Q: The target is a GyrI-like small molecule binding domain-containing protein from Bacteroidota, with this sequence: MEIKTHHFAQDLTVYCKKAESFPMGVKAAFQYMHSLVEFDPDRMQLGLSKILPDGGMDYWAGSQELREGEFQRHNLETLTVPAGDYQYVSVKGYMENIPSIGEAFTYLLKHVHHKEHPLGIEWYVSMEEVWCMLRLA

The starting minibinder is: MTLKEELLALLEEFAPDEPGASAMITPYVNGIRQSDDKKEQSELAKVIAKVMSKRSPEFKRRFEEIMKKHQ

The predicted pose of the binder on its target:
């Protein structure tokens, strides 16, 4: 897998809904998020994750605001993706190869010099491509 | 059943629980739900179907049946 670098010039505020369970609760979390706003194909969708000590996972369905206040007025939790340098793997065809996202994060956790307890970022660039990202320490 | 009703029922039946498919399929499902335009519903559904049909031959078969029925 090829590791690439991406720089966020500014903090990214991600409006999110925590999934009640992983992976079984993830669909409902995204459904809730999308019930609050109008459809827009340019709206970025993110998955945000933290691995628990027991090997389980906390997962948040995340999205961006395209119009001021559209998510904020619903008192959604936010997570911040801090400005700075990130390393990522571009995964293509992830919908046909479900393990590929997990495999990408396993690789990143081994090879990226990341913070203790990193936030896993899935940036869904298109139907065919996702960036699996960790922040550099 | 209308085209919208059949599309939404099929998409809910095959709705994946894993992150990637949930993240990208759900906005398009919502777009179909919000639409009163049969052509727009079809166009959004075809975007989803290109990917979902690679995942499931059963989805592909049933999607094609719905689309043929409502031509």
């Amino acid at each position: 897998m090829e590791i690439k670098t991406h720089h966020f010039a500014q903090d990214l505020t991600v409006y999110c809904k925590k999934a009640e369970s992983f992976p079984m609760g993830v669909k409902a979390a995204f459904q809730y998020m999308h019930s609050l706003v109008e459809f827009d194909p340019d709206r970025m969708q993110l998955g945000l994750s933290k691995i628990l000590p027991d090997g389980g996972m906390d997962y948040w369905a995340g999205s961006q605001e395209l119009r001021e206040g559209e998510f904020q007025r619903h008192n959604l939790e936010t997570l911040t993706v801090p400005a700075g340098d990130y390393q990522y793997v571009s995964v293509k065809g992830y919908m046909e190869n479900i393990p590929s996202i997990g495999e990408a994060f396993t690789y990143l956790l081994k090879h990226v010099h990341h913070k203790e307890h990193p936030l896993g970022i899935e940036w869904y660039v298109s139907m065919e491509e996702v960036w699996c990202m960790l922040r550099l320490a | 059943m209308t085209l919208k009703e059949e599309l939404l029922a099929l998409l809910e039946e095959f709705a994946p629980d894993e992150p990637g498919a949930s993240a990208m399929i759900t906005p398009y499902v919502n777009g179909i739900r919000q639409s009163d335009d049969k052509k727009e519903q079809s166009e959004l559904a075809k975007v989803i179907a290109k990917v979902m049909s690679k995942r499931s031959p059963e989805f592909k078969r049933r999607f094609e049946e719905i689309m043929k029925k409502h031509q």

How does it sit on the target?

A: The binder's second helix lies across target residues including Phe30, His34, Phe39, Met95 and Tyr124. The preceding loop touches target Lys27 and Ile98, and the third helix meets target Met95, Glu96 and Met127. All structures and outcomes here are computed, not measured. Each variant makes one substitution in the parent, the best binder so far.

Q: What does Arg55→Met do?

A: Predicted binding is unchanged, so arginine stays. In the third helix, it packs against target Met95 and hydrogen-bonds to its backbone. Methionine gives up that bond but touches both target Met95 and Glu96.

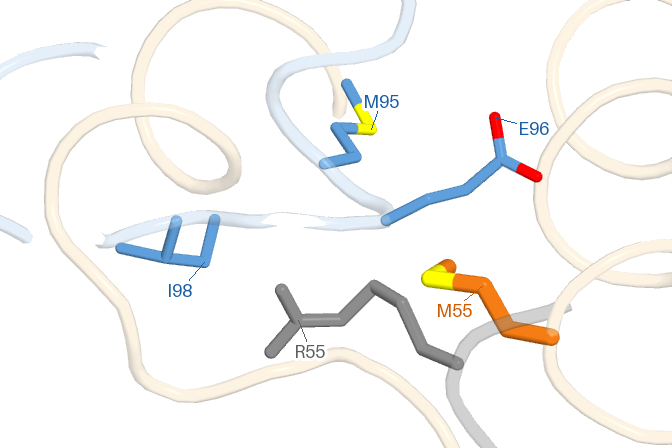
Arg55→Met, with the old side chain gray, the new one orange, and target Met95, Glu96 and Ile98 blue. The close-ups each come from a single predicted structure, whose polar contacts are dashed; some don't hold up in repeat predictions, and the text doesn't count them.

Q: And Ala21→Pro?

A: It is predicted to strengthen binding and is carried forward. Alanine touches target Met95, while proline also reaches target Ile98. Proline often suits a helix's first turn, so it may also steady the start of the second helix.

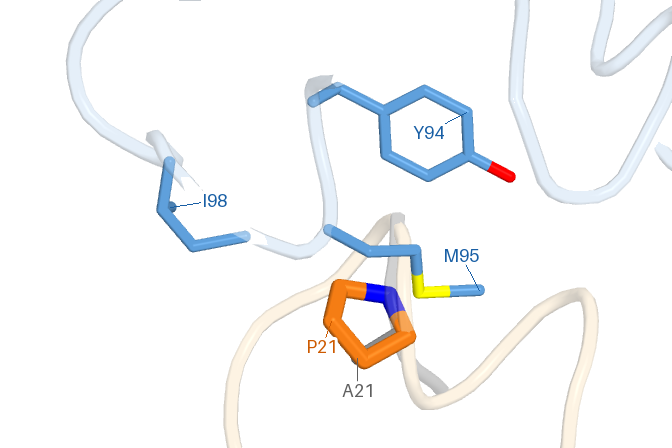
Ala21→Pro beside target Tyr94, Met95 and Ile98.

Q: What about Glu18→Leu, in the loop?

A: Predicted binding is greatly reduced, and glutamate stays. Both side chains rest against target Ile98, so the contacts do not explain the loss.

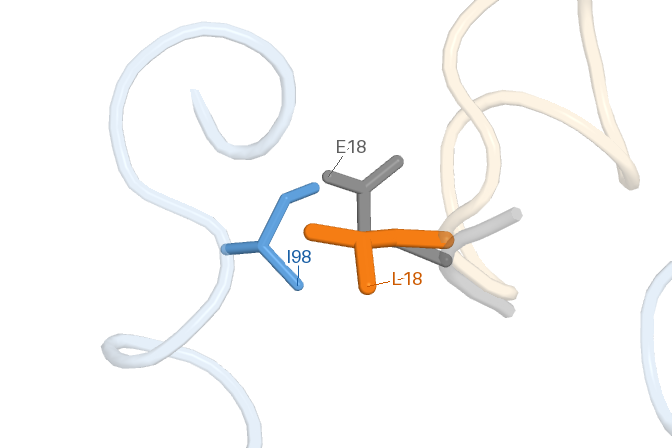
Glu18→Leu beside target Ile98.

Q: How does Arg55→Asn fare?

A: It is predicted to be harmless, but brings no gain and is not kept. Asparagine loses the hydrogen bond to the target's Met95 backbone and only grazes that residue and Glu96, suggesting the bond is dispensable.

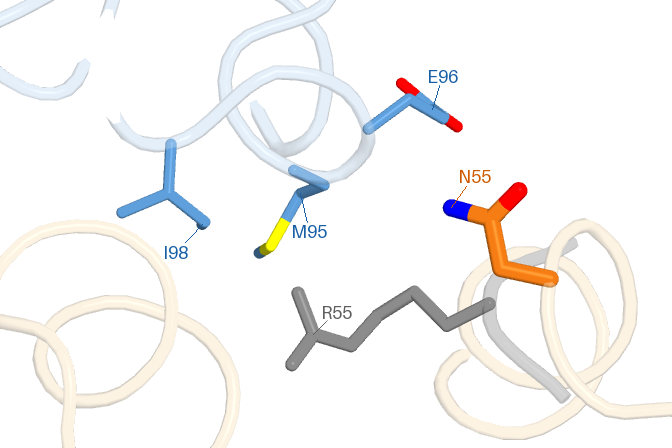
Arg55→Asn near target Met95, Glu96 and Ile98.

Q: What happens with Pro27→Phe, midway along the second helix?

A: The modelled interface improves, and this variant becomes the parent. Phenylalanine keeps proline's contacts with target His34, Phe39 and Gln45, adds target Pro41 and Arg43, and makes a backbone hydrogen bond to that histidine. Binder Thr26 gains a bond to it too. Wider packing or relief from a mid-helix proline could be responsible.

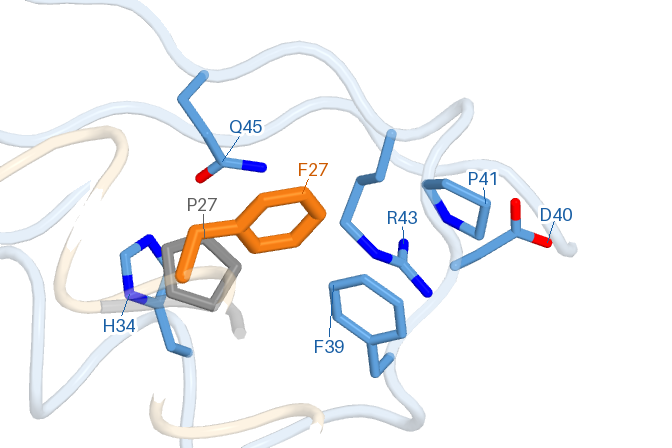
Pro27→Phe among target His34, Phe39, Pro41, Arg43 and Gln45.

Q: And Glu18→Trp?

A: Predicted binding stays about the same, and the parent stands. Tryptophan extends beyond target Ile98 to Phe22 and Pro23, but binder Pro19 loses its packing against target Pro23 and Val26, perhaps cancelling any benefit.

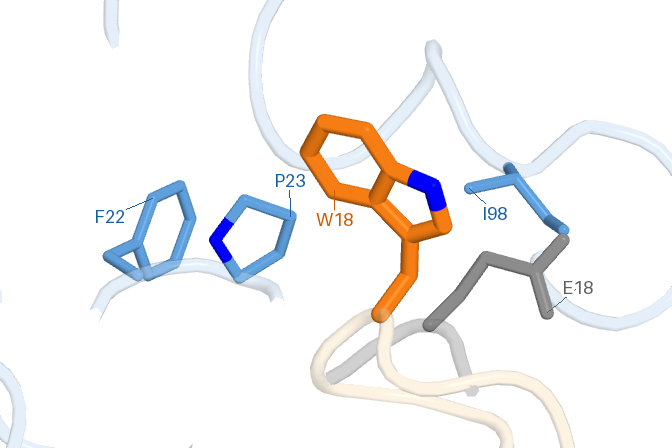
Glu18→Trp with target Phe22, Pro23 and Ile98.

Q: What does Ala15→Ile do in the loop?

A: It is predicted to be helpful and joins the parent. Alanine hardly reaches target Lys27, whereas isoleucine packs against it, plausibly using the hydrocarbon stretch of the lysine as a nonpolar surface.

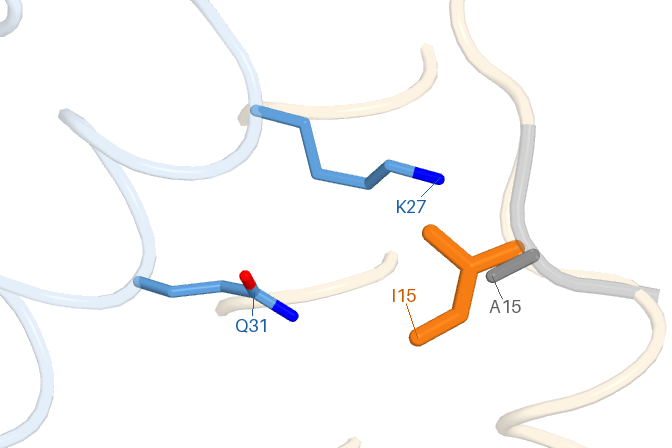
Ala15→Ile beside target Lys27 and Gln31.

Q: How about Ser22→Tyr?

A: The modelled interface deteriorates sharply, so serine stays. Early in the second helix, serine sits against target Lys27, while tyrosine finds no stable contact. The ring may be too large for the space.

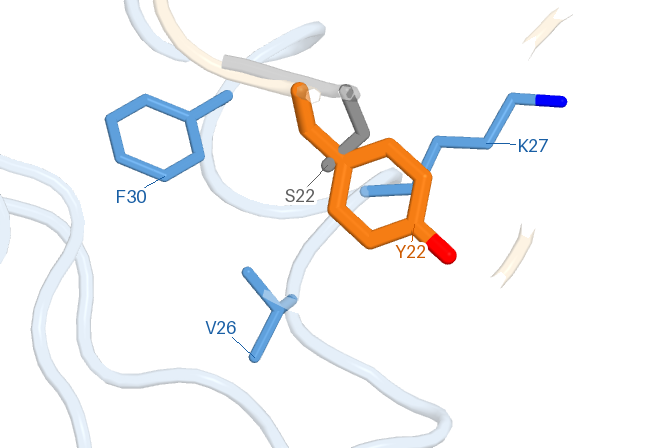
Ser22→Tyr near target Val26, Lys27 and Phe30.

Q: What comes of Phe27→Thr?

A: Predicted binding is unchanged, and phenylalanine remains. Threonine keeps the packing and backbone hydrogen bond with target His34 but loses target Phe39, Pro41, Arg43 and Gln45. The earlier gain may therefore owe more to removing proline than to adding an aromatic ring.

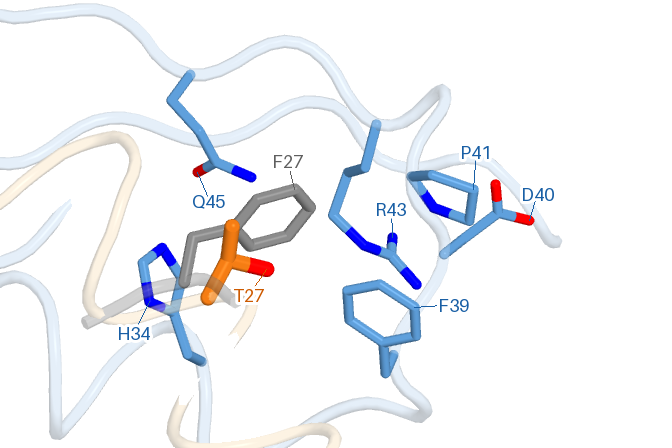
Phe27→Thr among target His34, Phe39, Pro41, Arg43 and Gln45.

Q: And Ala23→Trp, in the second helix?

A: It is predicted to weaken binding greatly and is dropped. Alanine nestles against target Phe30 and Tyr124. Tryptophan adds target Gln45, but binder Asp17 loses its salt bridge to target Lys27, and binder Thr26 its packing there. The bulk probably shifts how the helix sits.

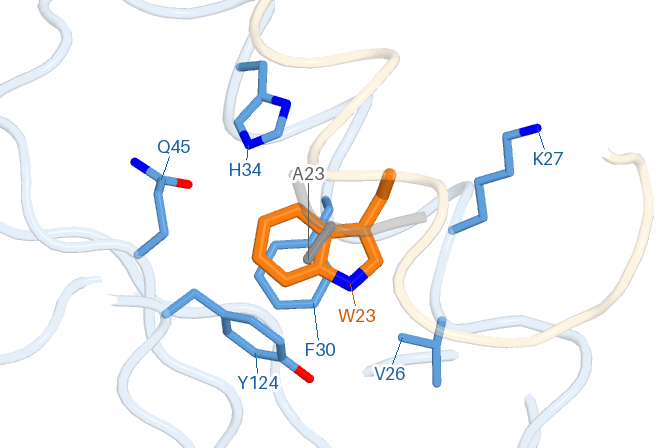
Ala23→Trp with target Lys27, Phe30, Gln45 and Tyr124.

Q: What does Pro21→Phe do?

A: Predicted binding falls steeply, so proline stays. In this parent it touches target Tyr94, Met95 and Ile98, of which phenylalanine retains only Met95. The compact ring seems to fit this nonpolar patch better.

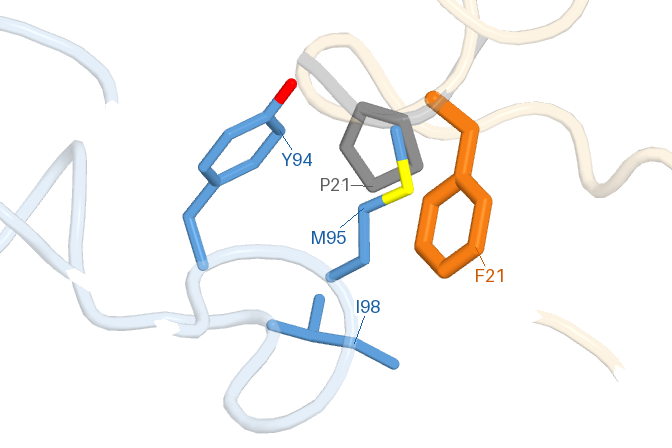
Pro21→Phe beside target Tyr94, Met95 and Ile98.

Q: How does Gly31→Glu fare?

A: It is predicted to be very harmful and is discarded. Glycine, late in the second helix, just brushes target Phe39. With glutamate the binder has no reliable modelled placement, so crowding is only a possible explanation.

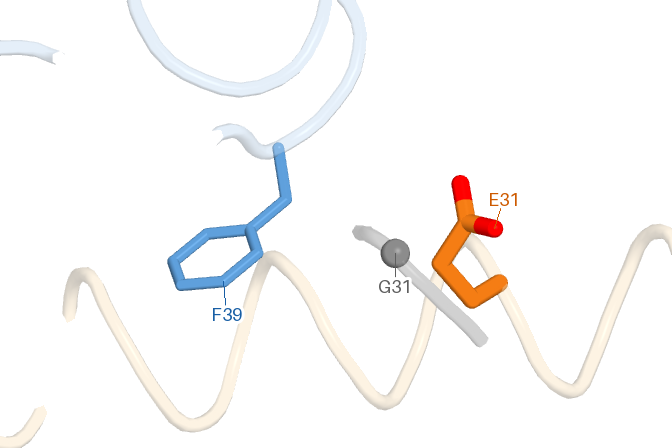
Gly31→Glu beside target Phe39.

Q: What about Arg55→Met on the present parent?

A: Predicted binding is again unchanged, and arginine is retained. As before, methionine exchanges the hydrogen bond to the target's Met95 backbone for packing against that residue and Glu96.

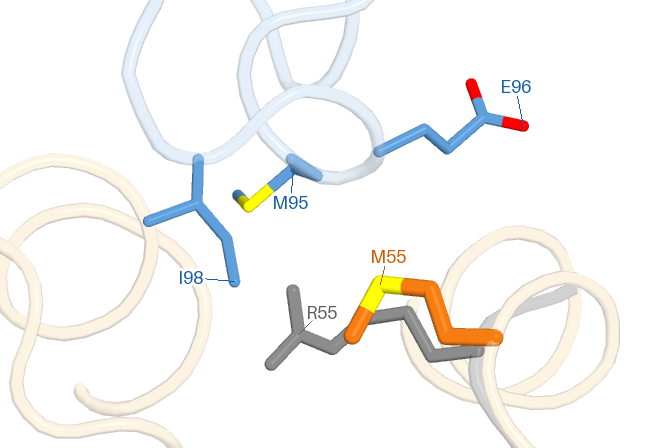
Arg55→Met near target Met95, Glu96 and Ile98.

Q: And Ser22→Arg?

A: Predicted binding is much reduced, so serine remains. Like tyrosine, arginine loses the contact with target Lys27 and settles on nothing else. Repulsion from the lysine may contribute, but size would account for both variants.

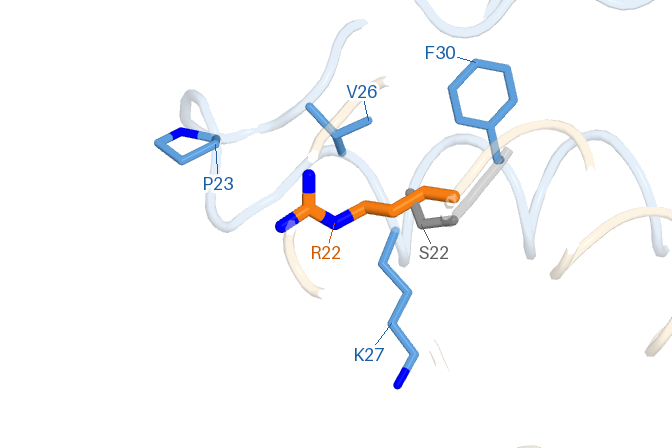
Ser22→Arg near target Pro23, Val26, Lys27 and Phe30.

Q: What happens with Gly31→Val?

A: The modelled interface deteriorates badly, and glycine stays. Its light touch on target Phe39 again gives way to an uncertain placement of the binder. Since charged and nonpolar replacements fare alike, there may be little room here.

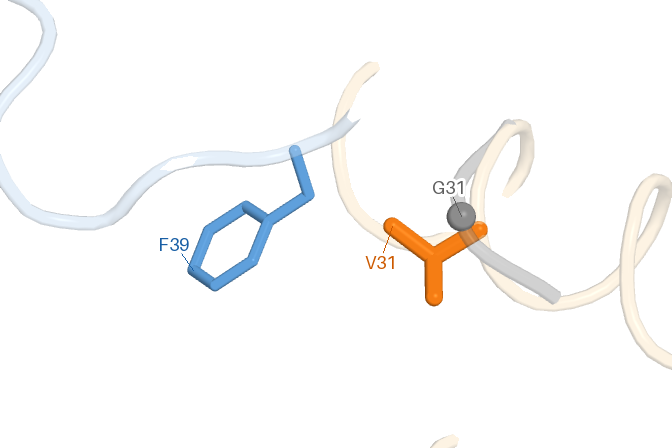
Gly31→Val beside target Phe39.

Q: What does Asn30→Glu do?

A: Predicted binding is improved, and the substitution is kept. Asparagine, in the second helix, packs against target His34 and hydrogen-bonds to its backbone. Glutamate loses that bond but lies against both target His34 and Ser35. Its longer reach may suit this polar edge, though the contacts leave the cause uncertain.

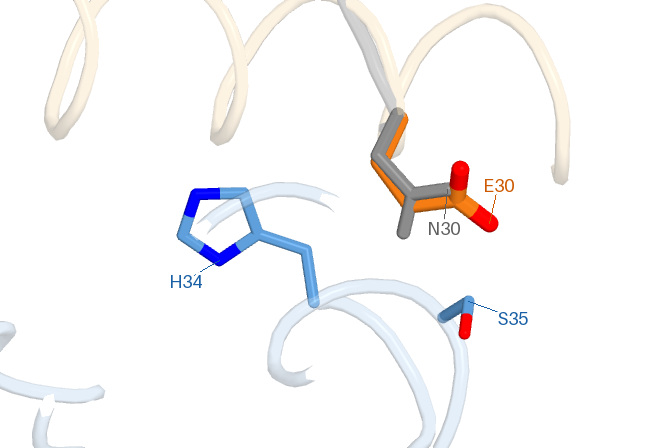
Asn30→Glu beside target His34 and Ser35.

Q: How about Lys54→Tyr, in the third helix?

A: It is predicted to be neutral and is not adopted. Tyrosine still rests against target Glu96 but cannot form lysine's salt bridge with it, which suggests the charge pair is not essential.

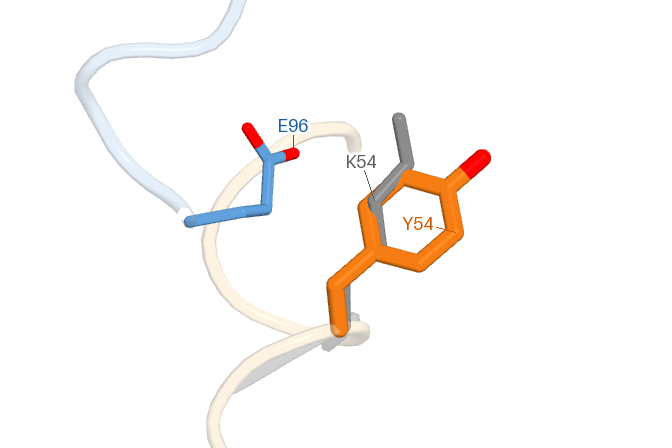
Lys54→Tyr beside target Glu96.

Q: And Ala23→Gln?

A: It is predicted to weaken binding severely, so alanine stays. Glutamine keeps target Phe30 and Tyr124 and hydrogen-bonds to target Gln45, but loses the backbone hydrogen bond to target His34. Binder Pro19, Thr26 and Phe27 also lose some packing, again suggesting crowding.

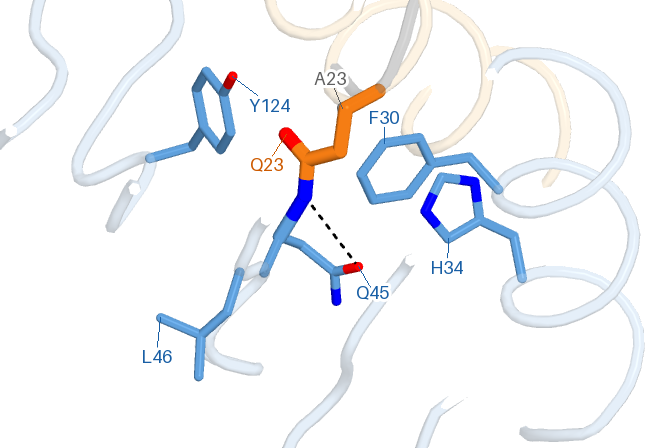
Ala23→Gln with target Phe30, His34, Gln45 and Tyr124.

Q: What comes of Ala23→Ser?

A: Predicted binding is reduced, though less than with glutamine, and alanine is retained. Serine keeps the contacts with target Phe30, Tyr124 and His34, while binder Phe27 loses target Arg43. Burying a hydroxyl against aromatic rings may be less favorable than burying a methyl group.

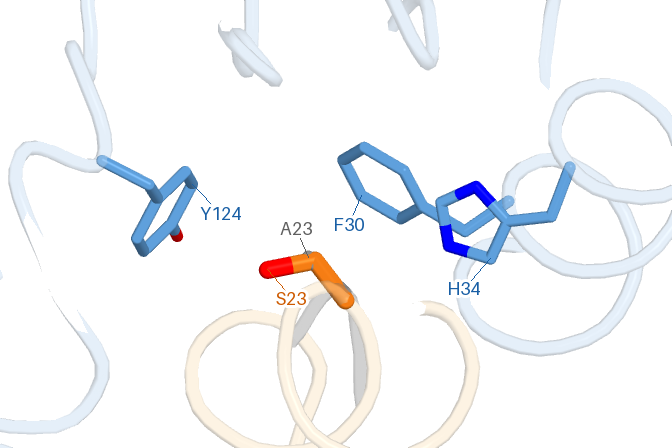
Ala23→Ser with target Phe30, His34 and Tyr124.

Q: Which design is best overall?

A: The one combining Ala15→Ile, Ala21→Pro, Pro27→Phe and Asn30→Glu. Its interface is confidently modelled, and its predicted binding is far better than at the start. Its sequence is: MTLKEELLALLEEFIPDEPGPSAMITFYVEGIRQSDDKKEQSELAKVIAKVMSKRSPEFKRRFEEIMKKHQ

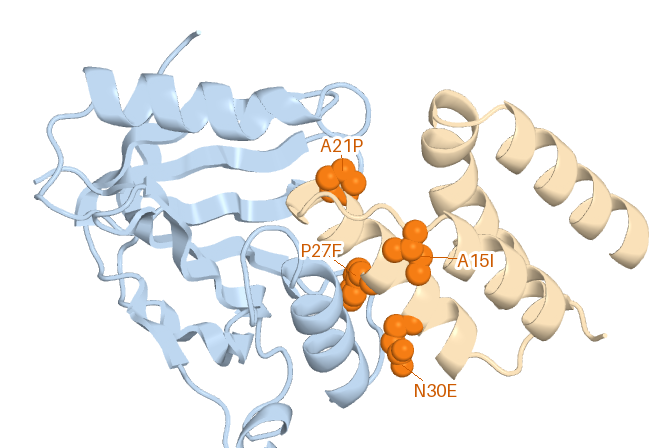
The final complex, with the target pale blue, the binder pale orange and the substituted side chains as orange spheres.

Q: What does this target want from a binder?

A: The predictions favor a closely seated second helix with nonpolar contacts along it. Binder Pro19 meets target Phe22, Val26 and Tyr59, and binder Pro21 fits target Tyr94, Met95 and Ile98. Binder Met24, Ile25 and Tyr28, with Leu44, Val47 and Val51 from the third helix, cover target Phe39, Met95, Tyr124 and Met127. Of these binder positions, only 21 is tested by substitution.

Around target His34, they favor glutamate at binder position 30 and a replacement for proline at 27, where phenylalanine and threonine do about equally well. At binder position 15, they favor isoleucine, which is long enough to reach target Lys27.

They also favor keeping binder Ser22, Ala23 and Gly31 small, with position 23 nonpolar, and avoiding phenylalanine at 21 and leucine at 18, although 18 accepts tryptophan. Binder positions 54 and 55 tolerate the replacements tried. Extra contacts alone do not ensure better predicted binding, especially when neighboring residues lose theirs.